Researcher: The target is EKC/KEOPS complex subunit BUD32: MPVVLDTDLTTVVDMTRAKNIAVDKIDKSLWHLQDSDRILKRGPNVKVSEAEALRFVASLTHVPVPQVFGAYEKDGIGNIFMSRVKGRPLYDVLYIMDEVQMERVTEQLSGFVRSWMDLRGDFFGSMGFKPCHDIFFQHLPAINMPHREYGPFRSRTEYCNGLIDALQNSRPNGLFDANDAHLIERIQRLGDGCAVFCHGDLTPDNILVDDQLNVVAVVDMGVSGFSIPEREYFEAKSRARNAVWSSMIDRIIPKIPDGTYALLSELELELVRYSGL

The starting minibinder is: MIEKVYEILGWEPPFEKEDEELVRKFLKEFLEAAKNPENRYKAAVRFLRKIAFLSGRSPTKRMVNDLIKIAEE

Backbone model:
Amino acid sequence: MPVVLDTDLTTVVDMTRAKNIAVDKIDKSLWHLQDSDRILKRGPNVKVSEAEALRFVASLTHVPVPQVFGAYEKDGIGNIFMSRVKGRPLYDVLYIMDEVQMERVTEQLSGFVRSWMDLRGDFFGSMGFKPCHDIFFQHLPAINMPHREYGPFRSRTEYCNGLIDALQNSRPNGLFDANDAHLIERIQRLGDGCAVFCHGDLTPDNILVDDQLNVVAVVDMGVSGFSIPEREYFEAKSRARNAVWSSMIDRIIPKIPDGTYALLSELELELVRYSGL
Amino acid sequence: MIEKVYEILGWEPPFEKEDEELVRKFLKEFLEAAKNPENRYKAAVRFLRKIAFLSGRSPTKRMVNDLIKIAEE
């Protein structure tokens, strides 16, 4: 994967000439670099693998994503330099789109999602053979259980074993109860399958539209990577907190069987049931 | 109270029972920690980070302040 720059004094950005355009956010910042008219995404949770994902998608699809100019990590702080895309979040126009506009946005997004889900990988994990950022692996462990990373995995079977490992780590003292046996059996039956590229955080906030309400960018690939195909629909649908968007998802992302959705929903609930302080 | 939390988060109906269970659990943890005024900010941020996995929306300073107001009442 192209990208990954070491830190270099000649690439140090003069922050006195940058304007923070995300002042109200807690976990990350976006800076408009006024001299170059570029965006710097910076923070402790910003990963170089996100920049790799943006380049990967841009090189192999027609999905509109910001152009990556460079990325590095210094003192635990990730930095990604990218093109500035003019537009507004789909979230801001969700209730004002008429039926024709909504159909057009839906068709554009459907095409983009299918494009990146056609990209196959030989592992399950984030770009560069790094740990998974799927929601199932992001929950706090039970109290007195260790924090862990999960993945990368070389097969769907290993991925499913990872889900079971995460479930065990979510239990007090790592001890499964009687109800867990049935859930474990169902996870083991998810079967074979390839890894496909997933965005993992497809929400109206991460989709930019222009004044004509055409999609001009898909952003925020911080949790993207190769995963089970079911991930894209599940994570988008289970986190859709708006009825309009929830309905659009069924037309944008390939729907998964109801039984599979129910399994993943139950797993997510159980993963957080004993979440520690 | 949970309705105020949904409003702060920008969540709209329908609300799933499984989501409500998680939100009530995390809200209870937040309120317990927020009994000590010195812990309110940290507790609110922690609550929002747990909920971020469920909501698809990044936590904001306004959300933190609104949660602190709930704990003060």

Modeller: All structures and binding effects here are computed rather than measured.

Researcher: Is the effect of the binder mutation Leu54 to Phe, in helix 3, on affinity positive, negative, or null?

Modeller: Positive, as predicted, so this design becomes the current lead. Both residues make a backbone hydrogen bond to target Arg241, while binder Ser58 newly rests against target Lys25. The larger ring may fill the space better, though the contacts don't establish that.

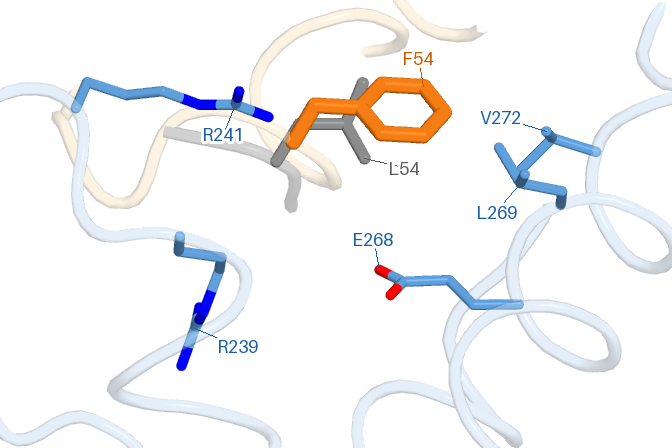
Leu54 to Phe, with the old side chain gray, the new one orange, and target residues including Arg241, Glu268 and Val272 blue. The close-ups each come from a single predicted structure, whose polar contacts are dashed; some don't hold up in repeat predictions, and the text doesn't count them.

Researcher: Tell me plainly whether Glu18 to Arg, in helix 2, helps or harms binding.

Modeller: It is predicted to help, and joins Phe54 in the current lead. Glu18 has no lasting target contact, whereas arginine forms a salt bridge with target Glu268 and both touches and hydrogen-bonds to target Ser265. Pairing with that acid seems to outweigh sitting near the target's positive Arg241.

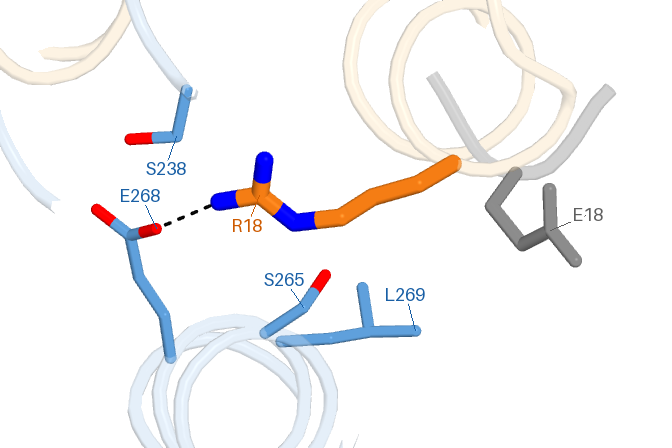
Glu18 to Arg beside target Ser238, Ser265, Glu268 and Leu269.

Researcher: If Pro59 to Leu goes into the loop after helix 3, is the complex more or less stable?

Modeller: Less stable, by prediction. Leucine keeps proline's packing and backbone hydrogen bond with target Ile26 and adds contacts with target Asp27, but binder Arg18, Val45 and Arg46 each lose an interaction. Proline's rigidity may help position the surrounding interface.

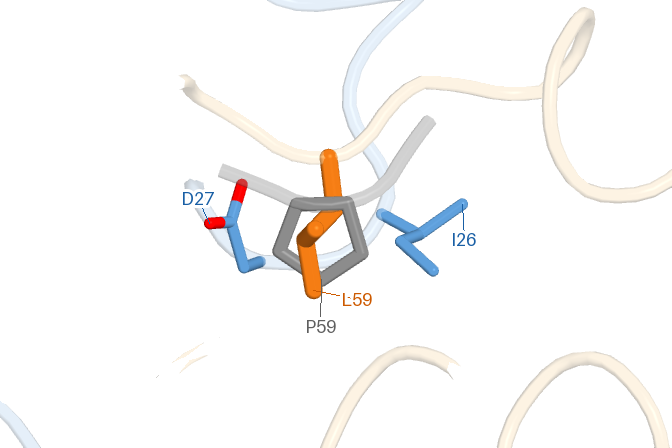
Pro59 to Leu beside target Ile26 and Asp27.

Researcher: With Asp19 to Asn in helix 2 and Pro59 to Met, is this a worse binder than the current lead?

Modeller: Yes, it is predicted to bind far worse. Neutral asparagine gives up Asp19's salt bridge with target Arg241, while methionine retains proline's contacts with target Ile26. The lost charge and a looser loop could both contribute, but this design cannot separate them.

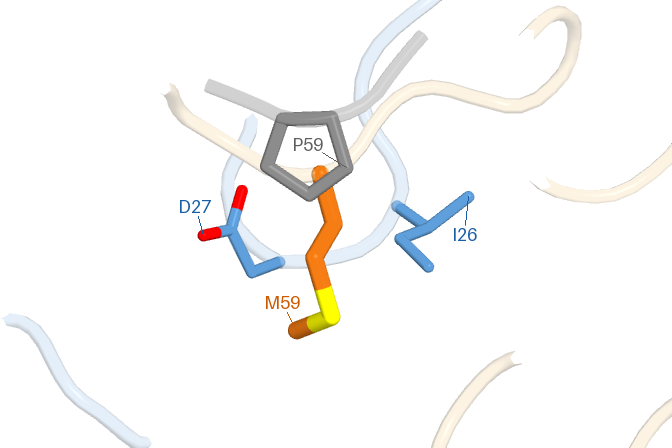
Pro59 to Met near target Ile26 and Asp27.

Researcher: Would you expect Pro14 to Trp, in the first loop, and Ser55 to Pro, in helix 3, to help the binder engage?

Modeller: No, they should greatly hinder engagement. Pro14 only grazes target Ala243, whereas tryptophan lies against target Asn242, Ala243 and Ser246. Position 55 stays in marginal contact with target Arg239 and Arg241, but neighbouring Phe54 loses target His139. Proline may distort the helix, although neither mutation is tested alone.

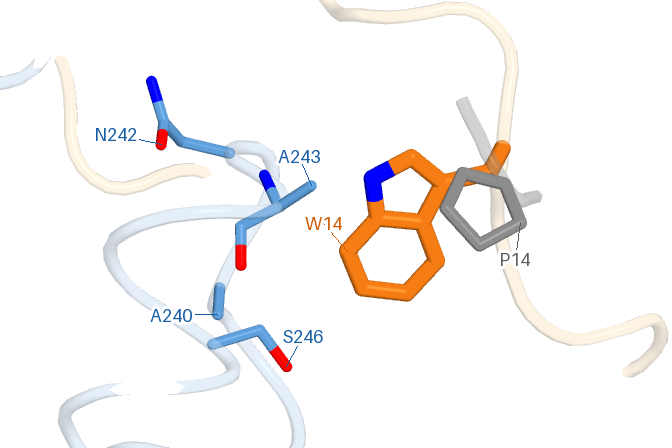
Pro14 to Trp with target Ala240, Asn242, Ala243 and Ser246.

Researcher: Is the effect of Arg57 to Ile, in the loop after helix 3, positive, negative, or null?

Modeller: Strongly negative for predicted affinity. Arginine forms a salt bridge with target Asp205, and lies against and hydrogen-bonds to target Tyr91. Isoleucine holds no steady contact, presumably because it lacks the reach and the charged tip.

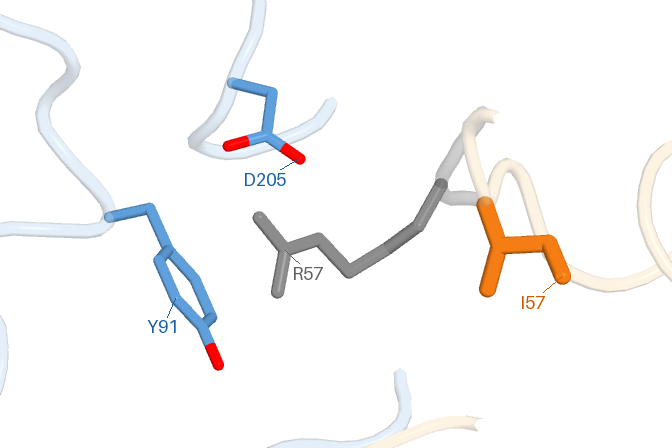
Arg57 to Ile with target Tyr91 and Asp205.

Researcher: Does Pro59 to Glu help or harm binding?

Modeller: It harms predicted binding severely. Proline sits against target Ile26, but this variant cannot be placed reliably on the target, so its contacts and the cause of the loss are uncertain.

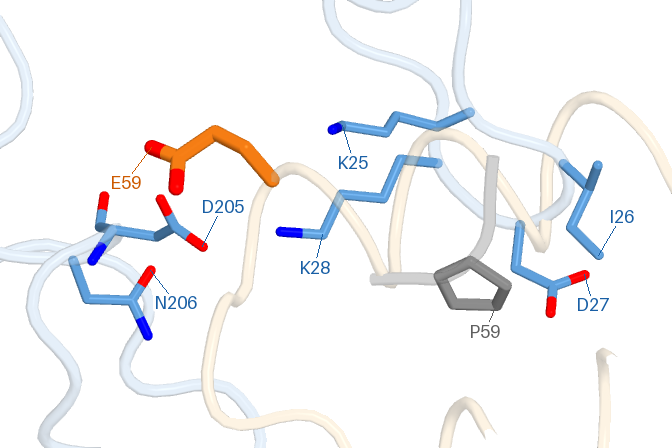
Pro59 to Glu, laid onto the earlier design's pose, near target Lys25, Ile26, Asp27 and Asp205.

Researcher: Would Arg57 to Gln make the complex more or less stable?

Modeller: Less stable in the model. Glutamine can form hydrogen bonds, yet it keeps none of arginine's contacts with target Tyr91 and Asp205. Together with the isoleucine result, this suggests the site needs length and positive charge.

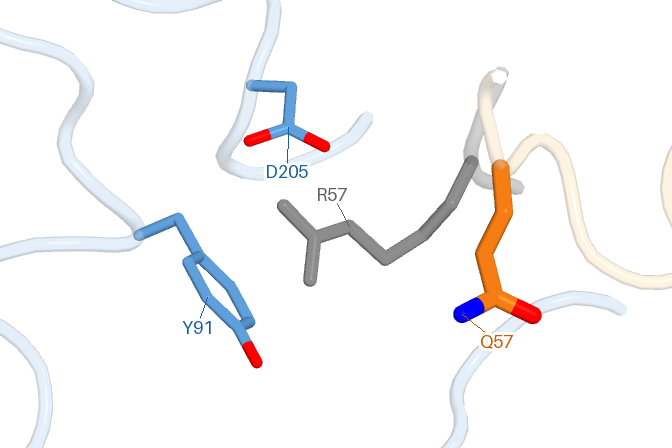
Arg57 to Gln beside target Tyr91 and Asp205.

Researcher: Is the binder worse than the current lead after Trp11 to Phe, in the first loop, and Arg18 to Phe?

Modeller: Yes, its computed binding is much worse. Phe11 still leans on target Arg241 as tryptophan does, but Phe18 loses arginine's links to target Ser265 and Glu268. The salt bridge from binder Asp19 to target Arg241 also disappears. Either mutation, or both, could be responsible.

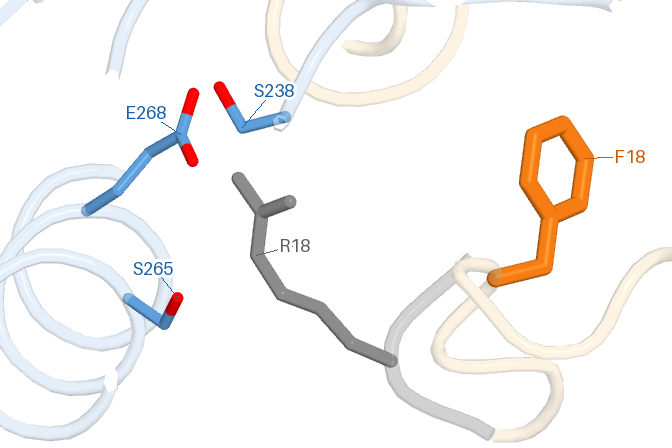
Arg18 to Phe with target Ser238, Ser265 and Glu268.

Researcher: Would you expect Phe53 to Leu, in helix 3, and Ser58 to Lys, in the following loop, to help engagement?

Modeller: No, they should hinder it. Leucine keeps phenylalanine's contact with target Gln138 but loses target Ile135. Lysine trades serine's contacts with target Lys25 and Lys28 for a salt bridge with target Asp220. A positive charge may sit poorly near those lysines, though the two mutations' effects are entangled.

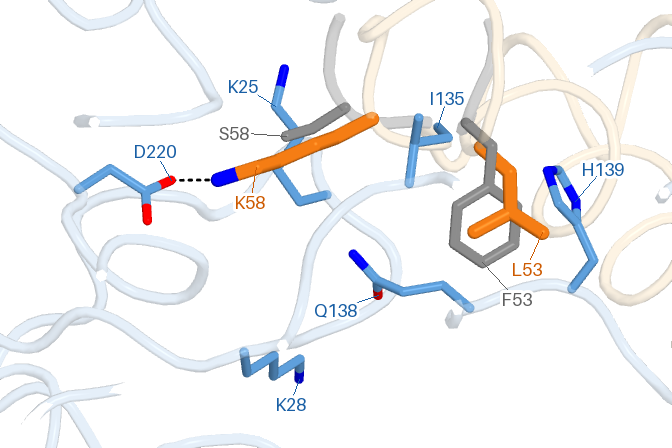
Phe53 to Leu and Ser58 to Lys among target Lys25, Lys28, Ile135, Gln138 and Asp220.

Researcher: Is the effect of Arg18 to Ser on affinity positive, negative, or null?

Modeller: Negative, according to the prediction. Serine appears too short to replace arginine's contacts with target Ser265 and Glu268. A new salt bridge between binder Glu21 and target Arg273 does not seem to compensate.

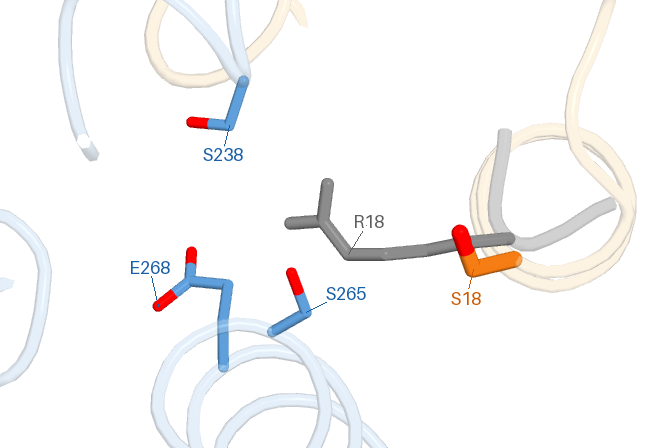
Arg18 to Ser near target Ser238, Ser265 and Glu268.

Researcher: Tell me plainly whether Phe54 to Arg helps or harms.

Modeller: It harms modelled binding. In the current lead, the ring rests against target His139 and Glu268. Arginine keeps the backbone hydrogen bond to target Arg241 and forms a salt bridge with Glu268, but loses that packing and brings positive charge near Arg241. Those costs probably exceed the gain.

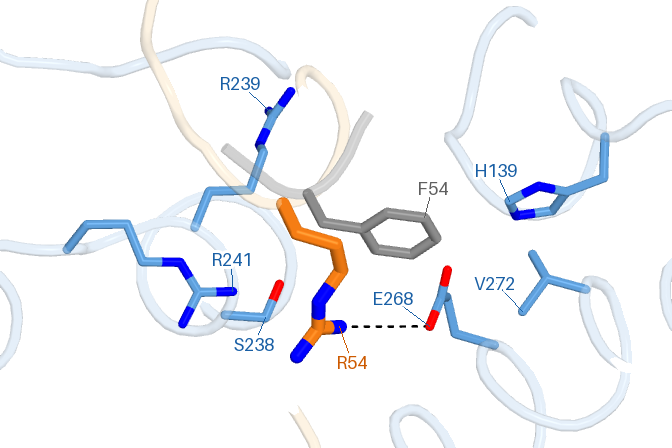
Phe54 to Arg among target His139, Arg241, Glu268 and Val272.

Researcher: If Trp11 to Tyr goes in, is the complex more or less stable?

Modeller: Far less stable, by prediction. Both rings lie against target Arg241, although binder Lys25, Arg46 and Phe53 each lose a contact elsewhere. Tryptophan's broader ring may suit arginine's flat, charged group better, but the local contacts don't explain so large a drop.

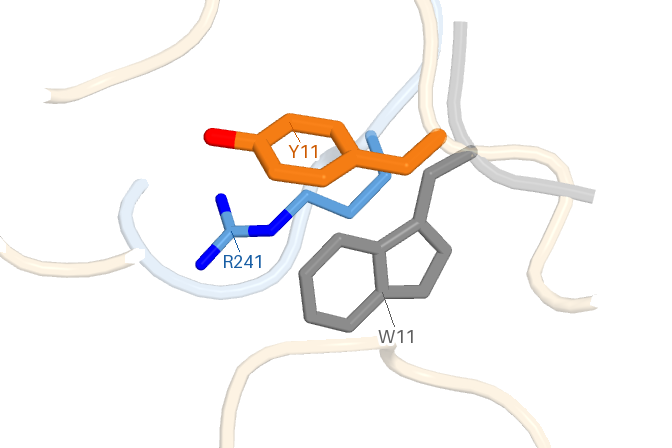
Trp11 to Tyr beside target Arg241.

Researcher: Is the binder worse than the current lead after Arg18 to Ala?

Modeller: Yes, it is expected to bind worse. Alanine reaches neither Ser265 nor Glu268 on the target, and binder Arg46 and Lys50 lose contacts with the target's C-terminal tail. Like glutamate, phenylalanine and serine, it lacks the long, positive side chain that seems to suit this position.

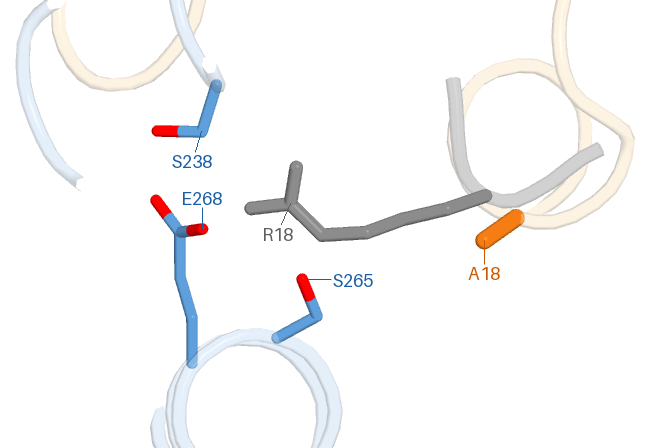
Arg18 to Ala with target Ser238, Ser265 and Glu268.

Researcher: Would you expect Lys50 to Arg with Phe53 to Leu, both in helix 3, to help engagement?

Modeller: Yes, they should help, and both enter the current lead. Lysine hydrogen-bonds to the backbone of target Gly276; arginine instead bonds to the backbone and side chain of target Ser275 and rests on target Leu140. Leucine keeps phenylalanine's contacts with target Ile135 and Gln138 and adds His139. Arginine's several hydrogen-bond donors may suit the tail, but the credit belongs to the pair, since Leu53 also appears in the poorer design with Lys58.

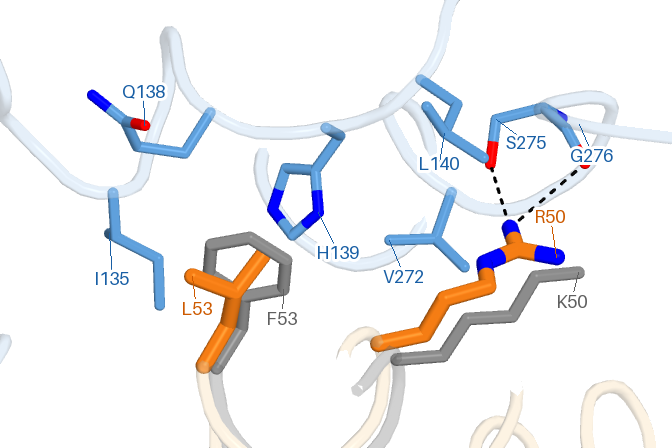
Lys50 to Arg and Phe53 to Leu among target Ile135, Gln138, His139, Leu140 and Ser275.

Researcher: On this current lead, is the effect of Trp11 to Tyr positive, negative, or null?

Modeller: Strongly negative again for predicted affinity. Tyrosine still touches target Arg241, while binder Ser58 loses its packing against target Lys28. The contacts explain little, but the same result in two backgrounds suggests that tryptophan itself matters.

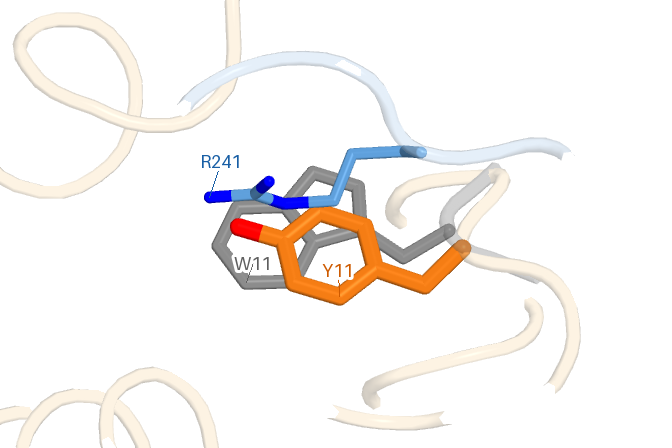
Trp11 to Tyr next to target Arg241.

Researcher: Do Tyr6 to Met, in helix 1, and Ile51 to Met, in helix 3, help or harm binding?

Modeller: Neither, really. Predicted binding is about the same, so the current lead stays. Neither position holds a steady target contact before or after, which probably explains the tolerance, though a few helix 2 contacts shift.

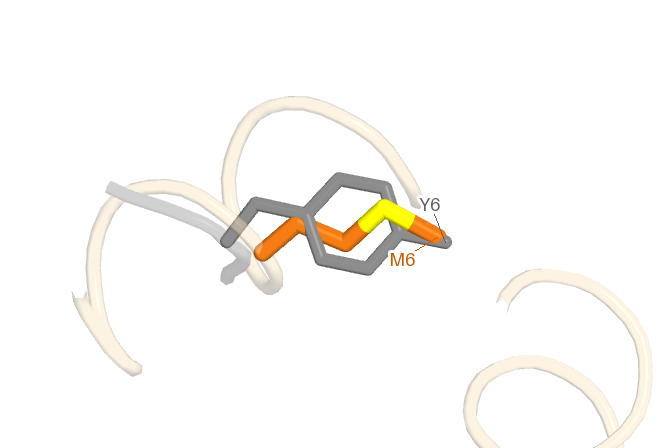
Tyr6 to Met, with no target residue close enough to be drawn.

Researcher: Which design is best overall?

Modeller: The one carrying Glu18 to Arg, Lys50 to Arg, Phe53 to Leu and Leu54 to Phe. It is predicted to bind far better than the start, with a confidently modelled interface. Its sequence is: MIEKVYEILGWEPPFEKRDEELVRKFLKEFLEAAKNPENRYKAAVRFLRRIALFSGRSPTKRMVNDLIKIAEE

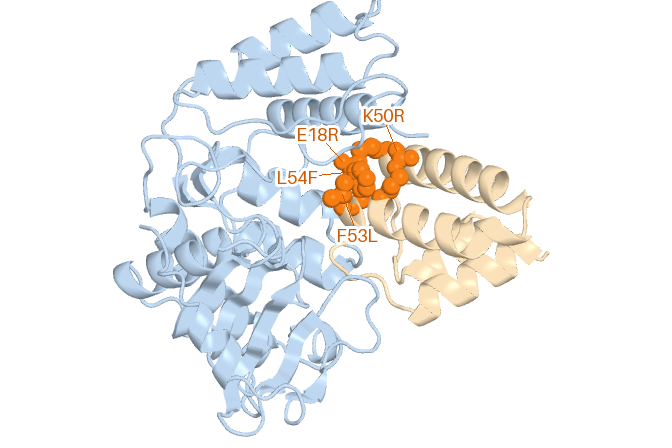
The whole final complex, with the target pale blue, the binder pale orange, and side chains that differ from the start as orange spheres.

Researcher: What does this target want from a binder?

Modeller: The predictions favor long, positive side chains facing two target acids: binder Arg18 for Glu268, and binder Arg57 for Asp205 and nearby Tyr91. They favor tryptophan at 11 against target Arg241, phenylalanine at 54 among target Ile135, His139, Glu268 and Val272, and proline at 59 beside target Ile26. Binder Arg50 and Leu53 are favored as a pair, reaching the target's tail and its loop around His139. Keeping binder Asp19 opposite target Arg241, and a small polar Ser58, also looks sensible, though that evidence comes from combined mutations.

The predictions disfavor shortening or neutralizing the binder's arginines at 18 and 57, shrinking the ring at 11, putting arginine at 54, or replacing Pro59. An added salt bridge or extra packing does not ensure better predicted binding when established contacts are lost along the way.